Scientist: How does a binder grip a surface where greasy side chains sit among charges? That is the problem on small ribosomal subunit protein uS7 from Endomicrobium trichonymphae.

The target sequence is: MPRKALKPKEKRGLPEPDSKFGSVQIARFISKLNFEGKKSIAESIMYGSFDIIKERTGEDPVSVFNRALENIRPLLEVRPRRVGGATYQVPMEVPVIRSTTLAINWLIGIARSKTGKPMREKLAQEIIDASKKEGAAVKKREDTHKMAEANKAFAHYRW

The starting design, a two-helix minibinder, is: QHFSLAELRERYEQWKAAQKEFKELEEFFAKRLAEYEADGGDGEYVAFYATQIKKLKVDIEKKQKTIDELEAAIKEAEAQQ

Here is the predicted structure of the unmutated complex.
């Protein structure tokens, strides 16, 4: 009888697709939205926000969500780099996985910071605004780029 | 390699313009931070903008040192004419 094959080192980094839409990106978002290990609550918030997105826009909420993430993901950021014992702020391109993580965290943080409405409604409105290139998450992307571009434009000056 | 007086003056103006840009960006971020604080923003947003302002202040100080060095070099070059 053949031995069970020895598995190679498992690749990690992305969750299983979400149960409702089969989307890895939605699953990533639910995982970050998950507070204190209560995944069913995070799922209820996410899918409830999608119902609100559909109601308010008439569009496919998955399409609106993906467009929102694309509009929030930063392309450039400054990172500290040590050169000759000194630390400098260096503009660097942002890898896709990190830029997606930043966009997800920014959306969640912005929605959580607002008061007076259920989380599902706050999240829905932030996603809708970002899909139109508006809202605080898109402003944070723009400000991240302003910092990076200022450092990039000056990087070639020498004295 | 020695720079001409005209080259030193050009670099001086370039560095002054760059510092002015960073000072304006610092003011912009300070205004953005104040807006988030007034809206009850969470600590993540306050920390984000506070960090950017801190980085800009350090860079502005470094640029000032370079500007002072250029000013001194210009004065020395003027004395040699």
């Amino acid at each position: 009888m053949p031995r069970k094959a020895l598995k190679p080192k498992e690749k990690r980094g992305l969750p299983e697709p979400d149960s409702k839409f089969g989307s890895v990106q939605i699953a990533r978002f639910i995982s970050k939205l998950n507070f204190e290990g209560k995944k069913s609550i995070a799922e209820s918030i996410m899918y409830g926000s999608f119902d609100i997105i559909k109601e308010r826009t008439g569009e496919d909420p998955v399409s609106v969500f993906n467009r929102a993430l694309e509009n929030i993901r930063p392309l450039l950021e400054v990172r500290p780099r040590r050169v000759g014992g000194a630390t400098y702020q260096v503009p660097m391109e942002v890898p896709v996985i990190r830029s997606t993580t930043l966009a997800i965290n920014w959306l969640i943080g912005i929605a959580r910071s607002k008061t007076g409405k259920p989380m599902r409604e706050k999240l829905a409105q932030e996603i809708i605004d970002a899909s139109k290139k508006e809202g605080a998450a898109v402003k944070k992307r723009e400000d991240t780029h302003k910092m990076a571009e200022a450092n990039k434009a000056f990087a070639h000056y020498r004295w | 390699q020695h720079f001409s007086l005209a080259e030193l003056r050009e670099r001086y103006e370039q560095w002054k313009a760059a510092q002015k840009e960073f000072k304006e960006l610092e003011e912009f971020f300070a205004k953005r931070l104040a807006e988030y604080e007034a809206d009850g923003g969470d600590g993540e947003y306050v920390a984000f903008y506070a960090t950017q302002i801190k980085k800009l202040k350090v860079d502005i100080e470094k640029k000032q040192k370079t500007i002072d060095e250029l000013e001194a070099a210009i004065k020395e070059a003027e004395a040699q004419q």

Colleague: It has to cover nonpolar groups while leaving charges with water or a partner. One target helix presents M147 and A150 alongside K139, K140, D143 and K146. All the structures and binding effects we discuss are computed, not measured.

Scientist: The first round tries F3→Y/E44→Y. What happens?

Colleague: It is predicted to be harmful. In the starting design, F3 on the binder's opening loop touches target W159, while E44 in helix 2 grazes target N105, G109 and K140. The variant cannot be placed reliably, so its contacts offer no explanation.

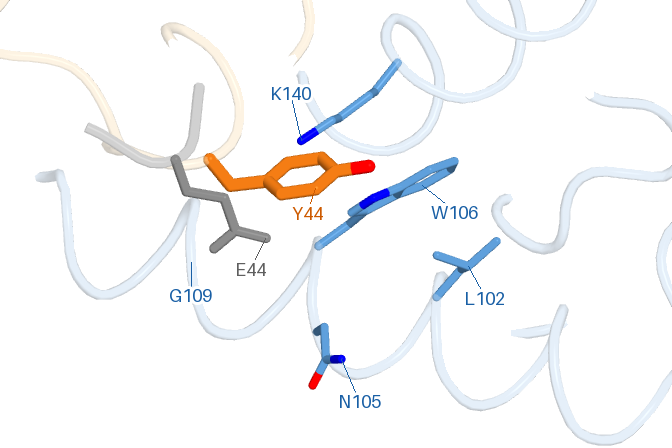
E44→Y is overlaid on the earlier pose near target N105, G109 and K140, with the old side chain gray, the new one orange and target residues blue. Throughout, dashed lines are the polar contacts of just the one model drawn; the discussion ignores those that don't recur across predictions.

Scientist: What about F22→T/F29→D/Y49→N/A73→M?

Colleague: A predicted loss, so the start remains the current lead. F22 normally covers target A150 and N151, F29 covers target D143 and M147, and Y49 hydrogen-bonds to that aspartate; A73 has no steady partner. The new pose is uncertain, but removing three rings and putting an acid near D143 could both hurt.

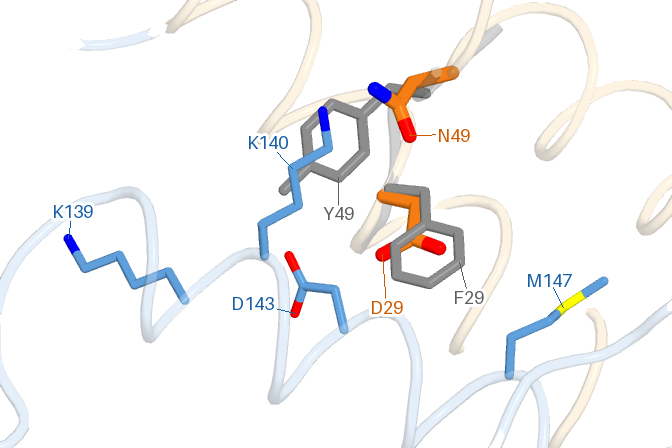
Y49→N/F29→D is overlaid on the earlier pose near target D143 and M147.

Scientist: And Q52→N/K55→Y, in helix 2?

Colleague: That pair is predicted to be helpful and is carried forward. Q52 only brushes target M147, whereas N52 settles against it. Y55 keeps the lysine's contact with target Q89 but not with M147. Elsewhere, Y45 gains target W106 and F48 gains target D143, while the binder's first residues release target Y157 and W159. This round cannot divide the credit.

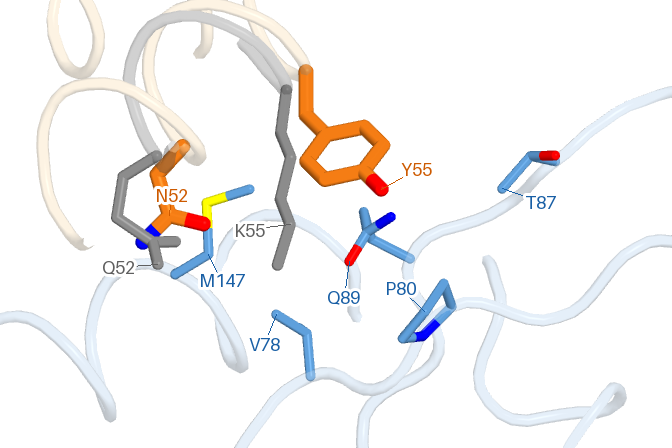
K55→Y/Q52→N is shown with target T87, Q89 and M147.

Scientist: How does F22→L/F29→Y/R32→Q/Y36→F fare, all in helix 1?

Colleague: It brings a large predicted loss, with no dependable pose. The original residues line the target from A136 to A150, and R32 forms a salt bridge with target D143. Neutral glutamine cannot replace that charge pairing, although any of the changes may contribute.

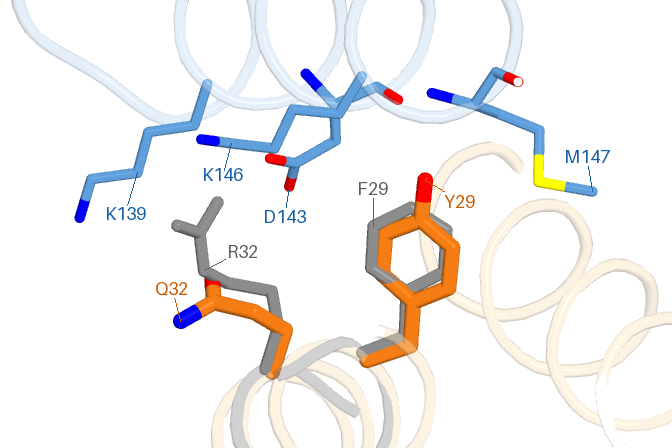
F29→Y/R32→Q is overlaid on the earlier pose near target K139, D143 and M147.

Scientist: What does F22→M do alone?

Colleague: It is predicted to be harmful, so F22 stays. Both side chains rest on target A150, so the partner doesn't explain it. Perhaps a flat, rigid ring covers that small alanine better than a flexible chain does.

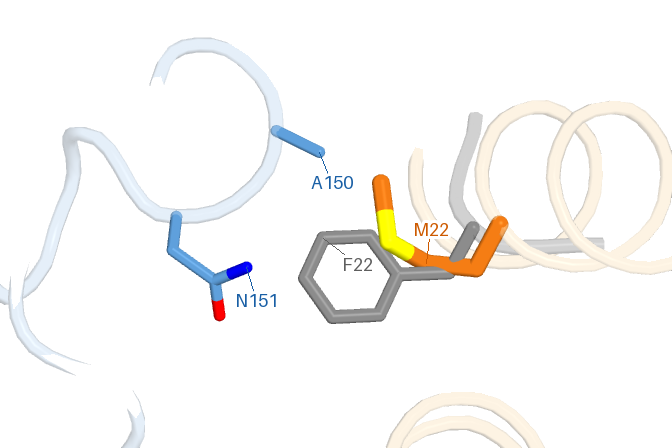
F22→M is shown beside target A150 and N151.

Scientist: And F48→W, in helix 2?

Colleague: A predicted gain, and it joins the current lead. Phenylalanine lies against target K140, D143 and T144; tryptophan keeps those and reaches M147 too. The larger ring probably buries more of the helix face, including the methionine's nonpolar side chain.

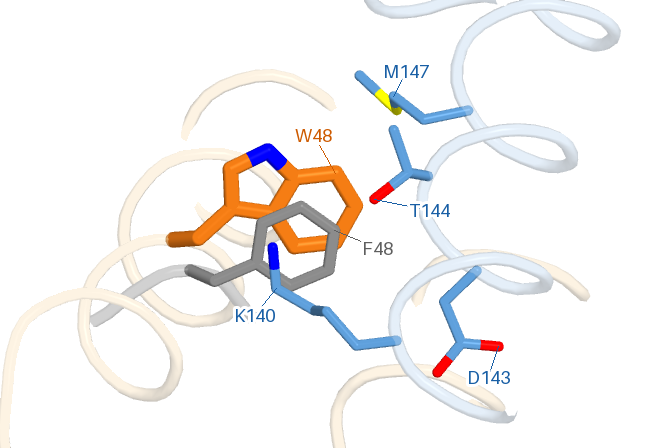
F48→W is shown with target K140, D143, T144 and M147.

Scientist: What about Y45→T, one helical turn earlier?

Colleague: This is predicted to be helpful and is kept. Tyrosine leans on target W106 and I110 and hydrogen-bonds to S113. Threonine instead touches and hydrogen-bonds to target K140. Binder D39 also gains a salt bridge with target K114, and binder D42 meets target G109. The smaller residue may let this end seat better.

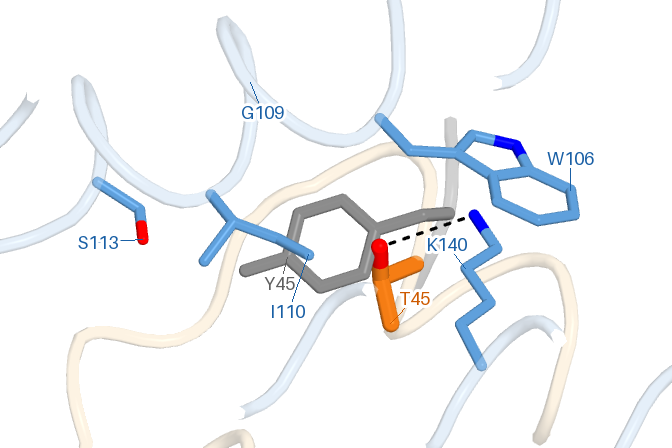
Y45→T is shown among target W106, I110, S113 and K140.

Scientist: What comes of L70→I, far along helix 2?

Colleague: It is predicted to be harmless, with no benefit, so L70 stays. Neither side chain has a steady target contact here, which probably makes the position of the branch unimportant.

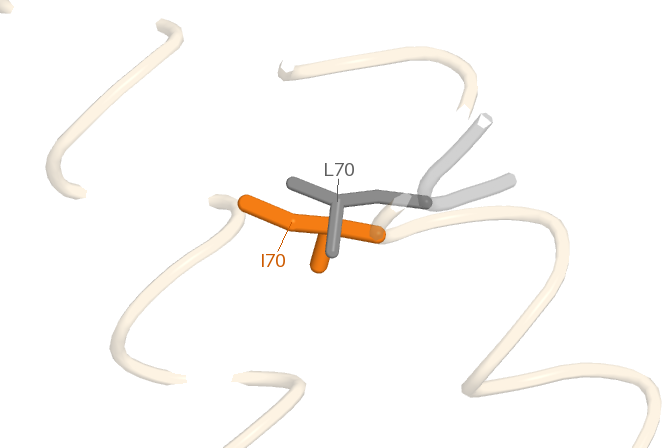
L70→I is shown with no target residue near enough to draw.

Scientist: And F3→Y/F29→L/Y36→F/G41→L?

Colleague: Together they give a predicted gain, and all enter the current lead. In the loop between the helices, G41 hardly reaches target S113, whereas L41 makes a nonpolar contact with target I110. F36 gives up tyrosine's hydrogen bonds to the target backbone but lies against A136 and K139. L29 only skims target D143 and M147, which F29 covers, and position 3 has no steady contact either way. New salt bridges join binder R32 to target E142 and binder E35 to target K139. The added packing and charge pairing may outweigh what is lost, but no single change can be credited.

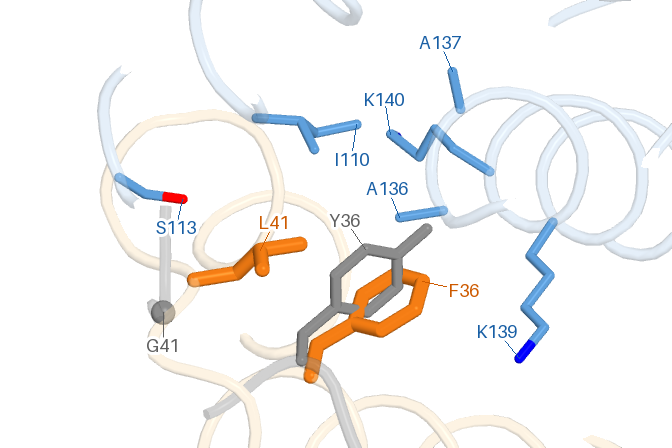
Y36→F/G41→L is shown with target I110, S113, A136 and K139.

Scientist: How about F28→R, in helix 1?

Colleague: The prediction is essentially unchanged, and F28 stays. Its ring touches target D143 and K146. Arginine forms a salt bridge with D143 but also lies against the positive K146, so attraction and repulsion may cancel.

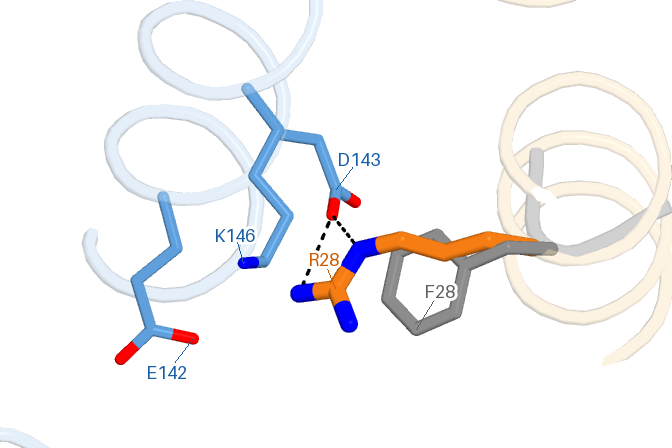
F28→R is shown with target E142, D143 and K146.

Scientist: What happens with L41→E/D42→E, in the connecting loop?

Colleague: That is predicted to be very harmful. E41 still touches target I110 and adds a hydrogen bond to S113, while position 42 only grazes that serine before and after. Binder R32 loses its bridge to target E142. Holding a charge against isoleucine plausibly costs more than the hydrogen bond repays, though the two changes aren't separated.

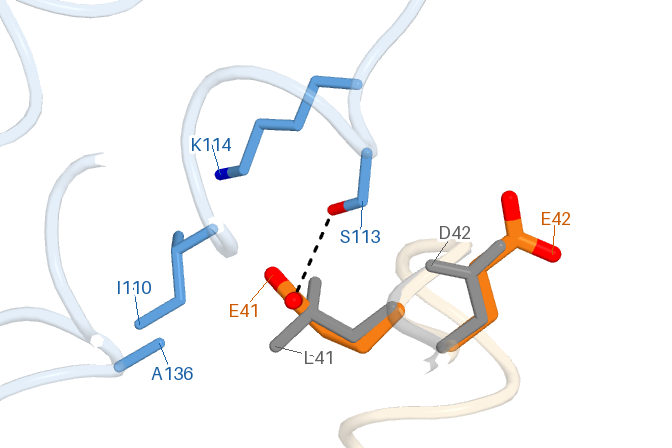
L41→E/D42→E is shown near target I110, S113 and K114.

Scientist: And L25→E/E35→K/D42→Y/L56→V?

Colleague: A large predicted loss. In the current lead, L25 and L56 meet target M147 from different helices, E35 pairs with target K139, and D42 is peripheral. The variant has no trustworthy placement, but disturbing the methionine's greasy surroundings and facing lysine with lysine are both plausible causes.

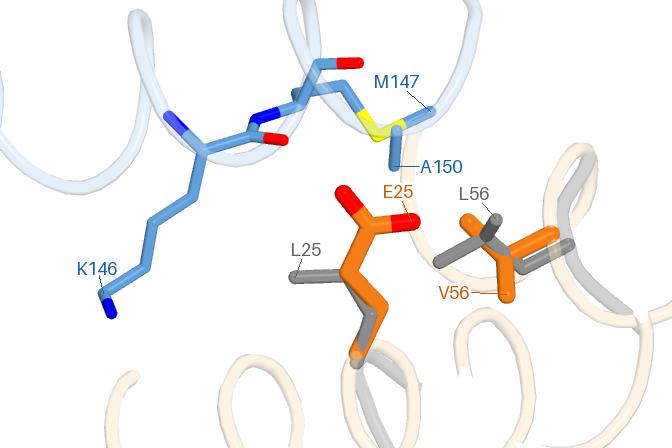
L25→E/L56→V is overlaid on the earlier pose near target K146, M147 and A150.

Scientist: What does E21→I do, in helix 1?

Colleague: It is predicted to be harmless but no better, and isn't kept. Either residue touches target A150. Binder L25 gains target K146, while Y55 loses contacts it has by now with target Y88, M147 and N151. A greasier side chain seems to buy little here.

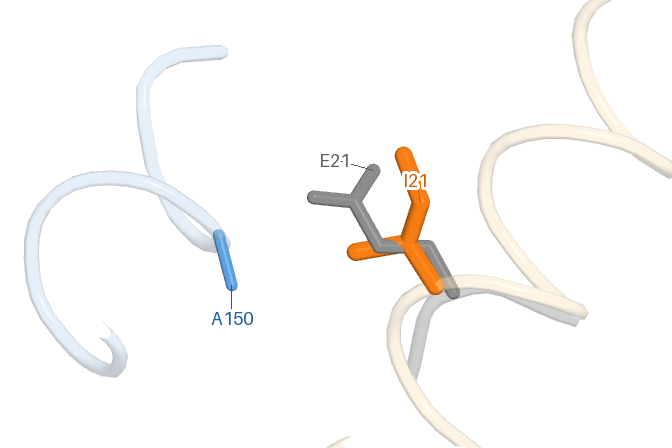
E21→I is shown beside target A150.

Scientist: What about E35→F/G40→A/D42→E/N52→E?

Colleague: The predicted loss is large, and the pose is unresolved. Loop residues G40 and D42 only brush target S113 beforehand, while E35 pairs with target K139 and N52 rests on target M147. Removing the salt bridge, placing charge by the methionine or restricting the loop could each matter.

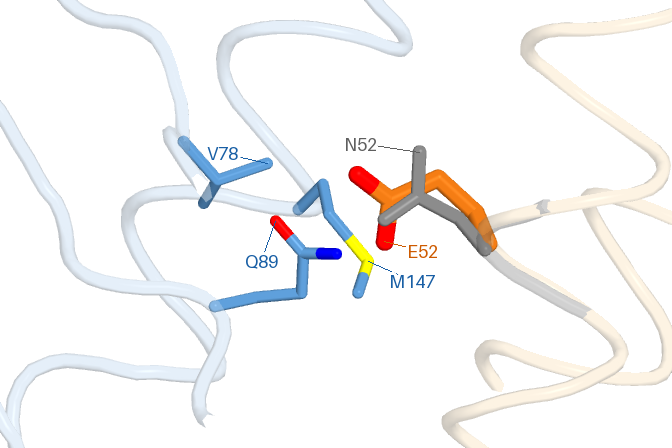
N52→E is overlaid on the earlier pose near target V78, Q89 and M147.

Scientist: And F28→L/F36→Y?

Colleague: This pair is predicted to be harmful. L28 keeps the ring's contact with target K146 but not D143, and Y36 keeps target A136 but not K139. The bridge from binder E35 to K139 also disappears, and Y55 loses target M147 and N151. Phenylalanine may fit better at either position or both.

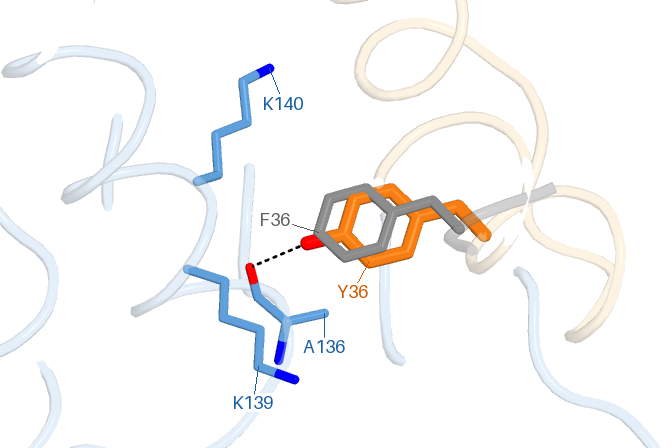
F36→Y is shown with target A136, K139 and K140.

Scientist: What if N52→Q restores the starting residue?

Colleague: It is predicted to be harmless, without a gain, so N52 stays. Both amides rest on target M147, although Y55 loses target Y88, M147 and N151. This suggests that K55→Y matters more in their earlier joint gain, though the surrounding design now differs.

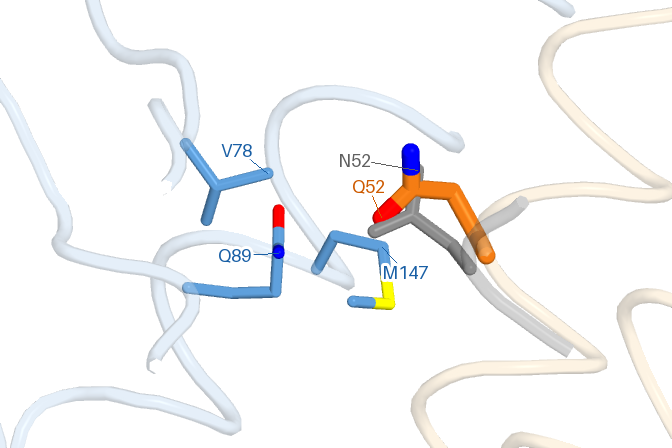
N52→Q is shown with target V78, Q89 and M147.

Scientist: How does F22→L/F28→L/E35→K/Y55→F fare?

Colleague: It is predicted to be very harmful, and no convincing pose emerges. It removes the rings on target A150 and K146, reverses the charge facing target K139, and deletes the hydroxyl with which Y55 can hydrogen-bond to target N151. Their separate costs are unknown.

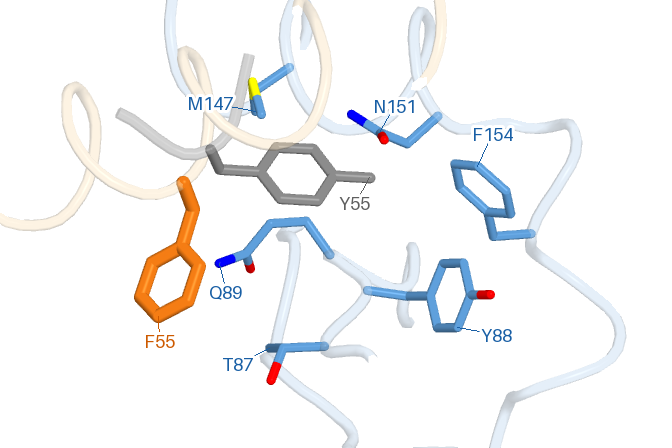
Y55→F is overlaid on the earlier pose near target Y88, Q89, M147 and N151.

Scientist: Which design comes out best overall?

Colleague: The one carrying F3→Y/F29→L/Y36→F/G41→L/Y45→T/F48→W/Q52→N/K55→Y, a large predicted gain over the start, with a confidently modelled interface.

Its sequence is: QHYSLAELRERYEQWKAAQKEFKELEEFLAKRLAEFEADGLDGETVAWYATNIKYLKVDIEKKQKTIDELEAAIKEAEAQQ

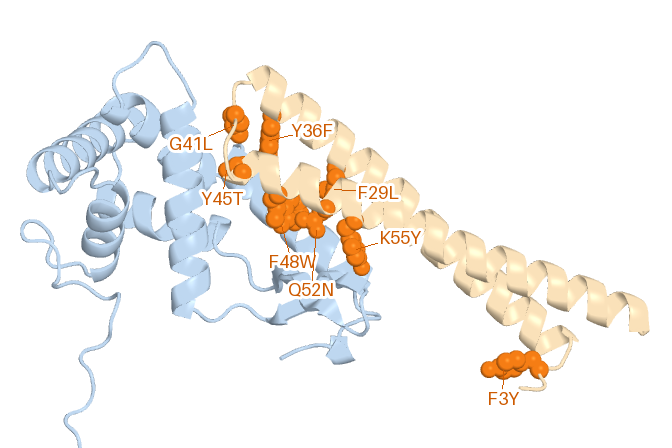
The whole final complex shows the target in pale blue and the binder in pale orange, with side chains that differ from the start as orange spheres.

Scientist: So what does this target want from a binder?

Colleague: The predictions favor uncharged cover around target M147, supplied by binder L25, L56, W48, Y55 and either amide at 52. Single changes support tryptophan over phenylalanine at 48, phenylalanine over methionine at 22, and threonine over tyrosine at 45, although T45 has no steady contact in the final model. Grouped changes suggest leucine at 41 against target I110, phenylalanines at 28 and 36, and tyrosine at 55 against target Q89.

Around that packing, the favored design matches the target's charges: binder R32 pairs with target E142 and D143, binder E35 pairs with target K139, and binder Y49 hydrogen-bonds to target D143. The predictions argue against acids beside target I110 or M147, giving up the acid at binder position 35, and stripping several interface rings at once, though each warning rests on changes made together.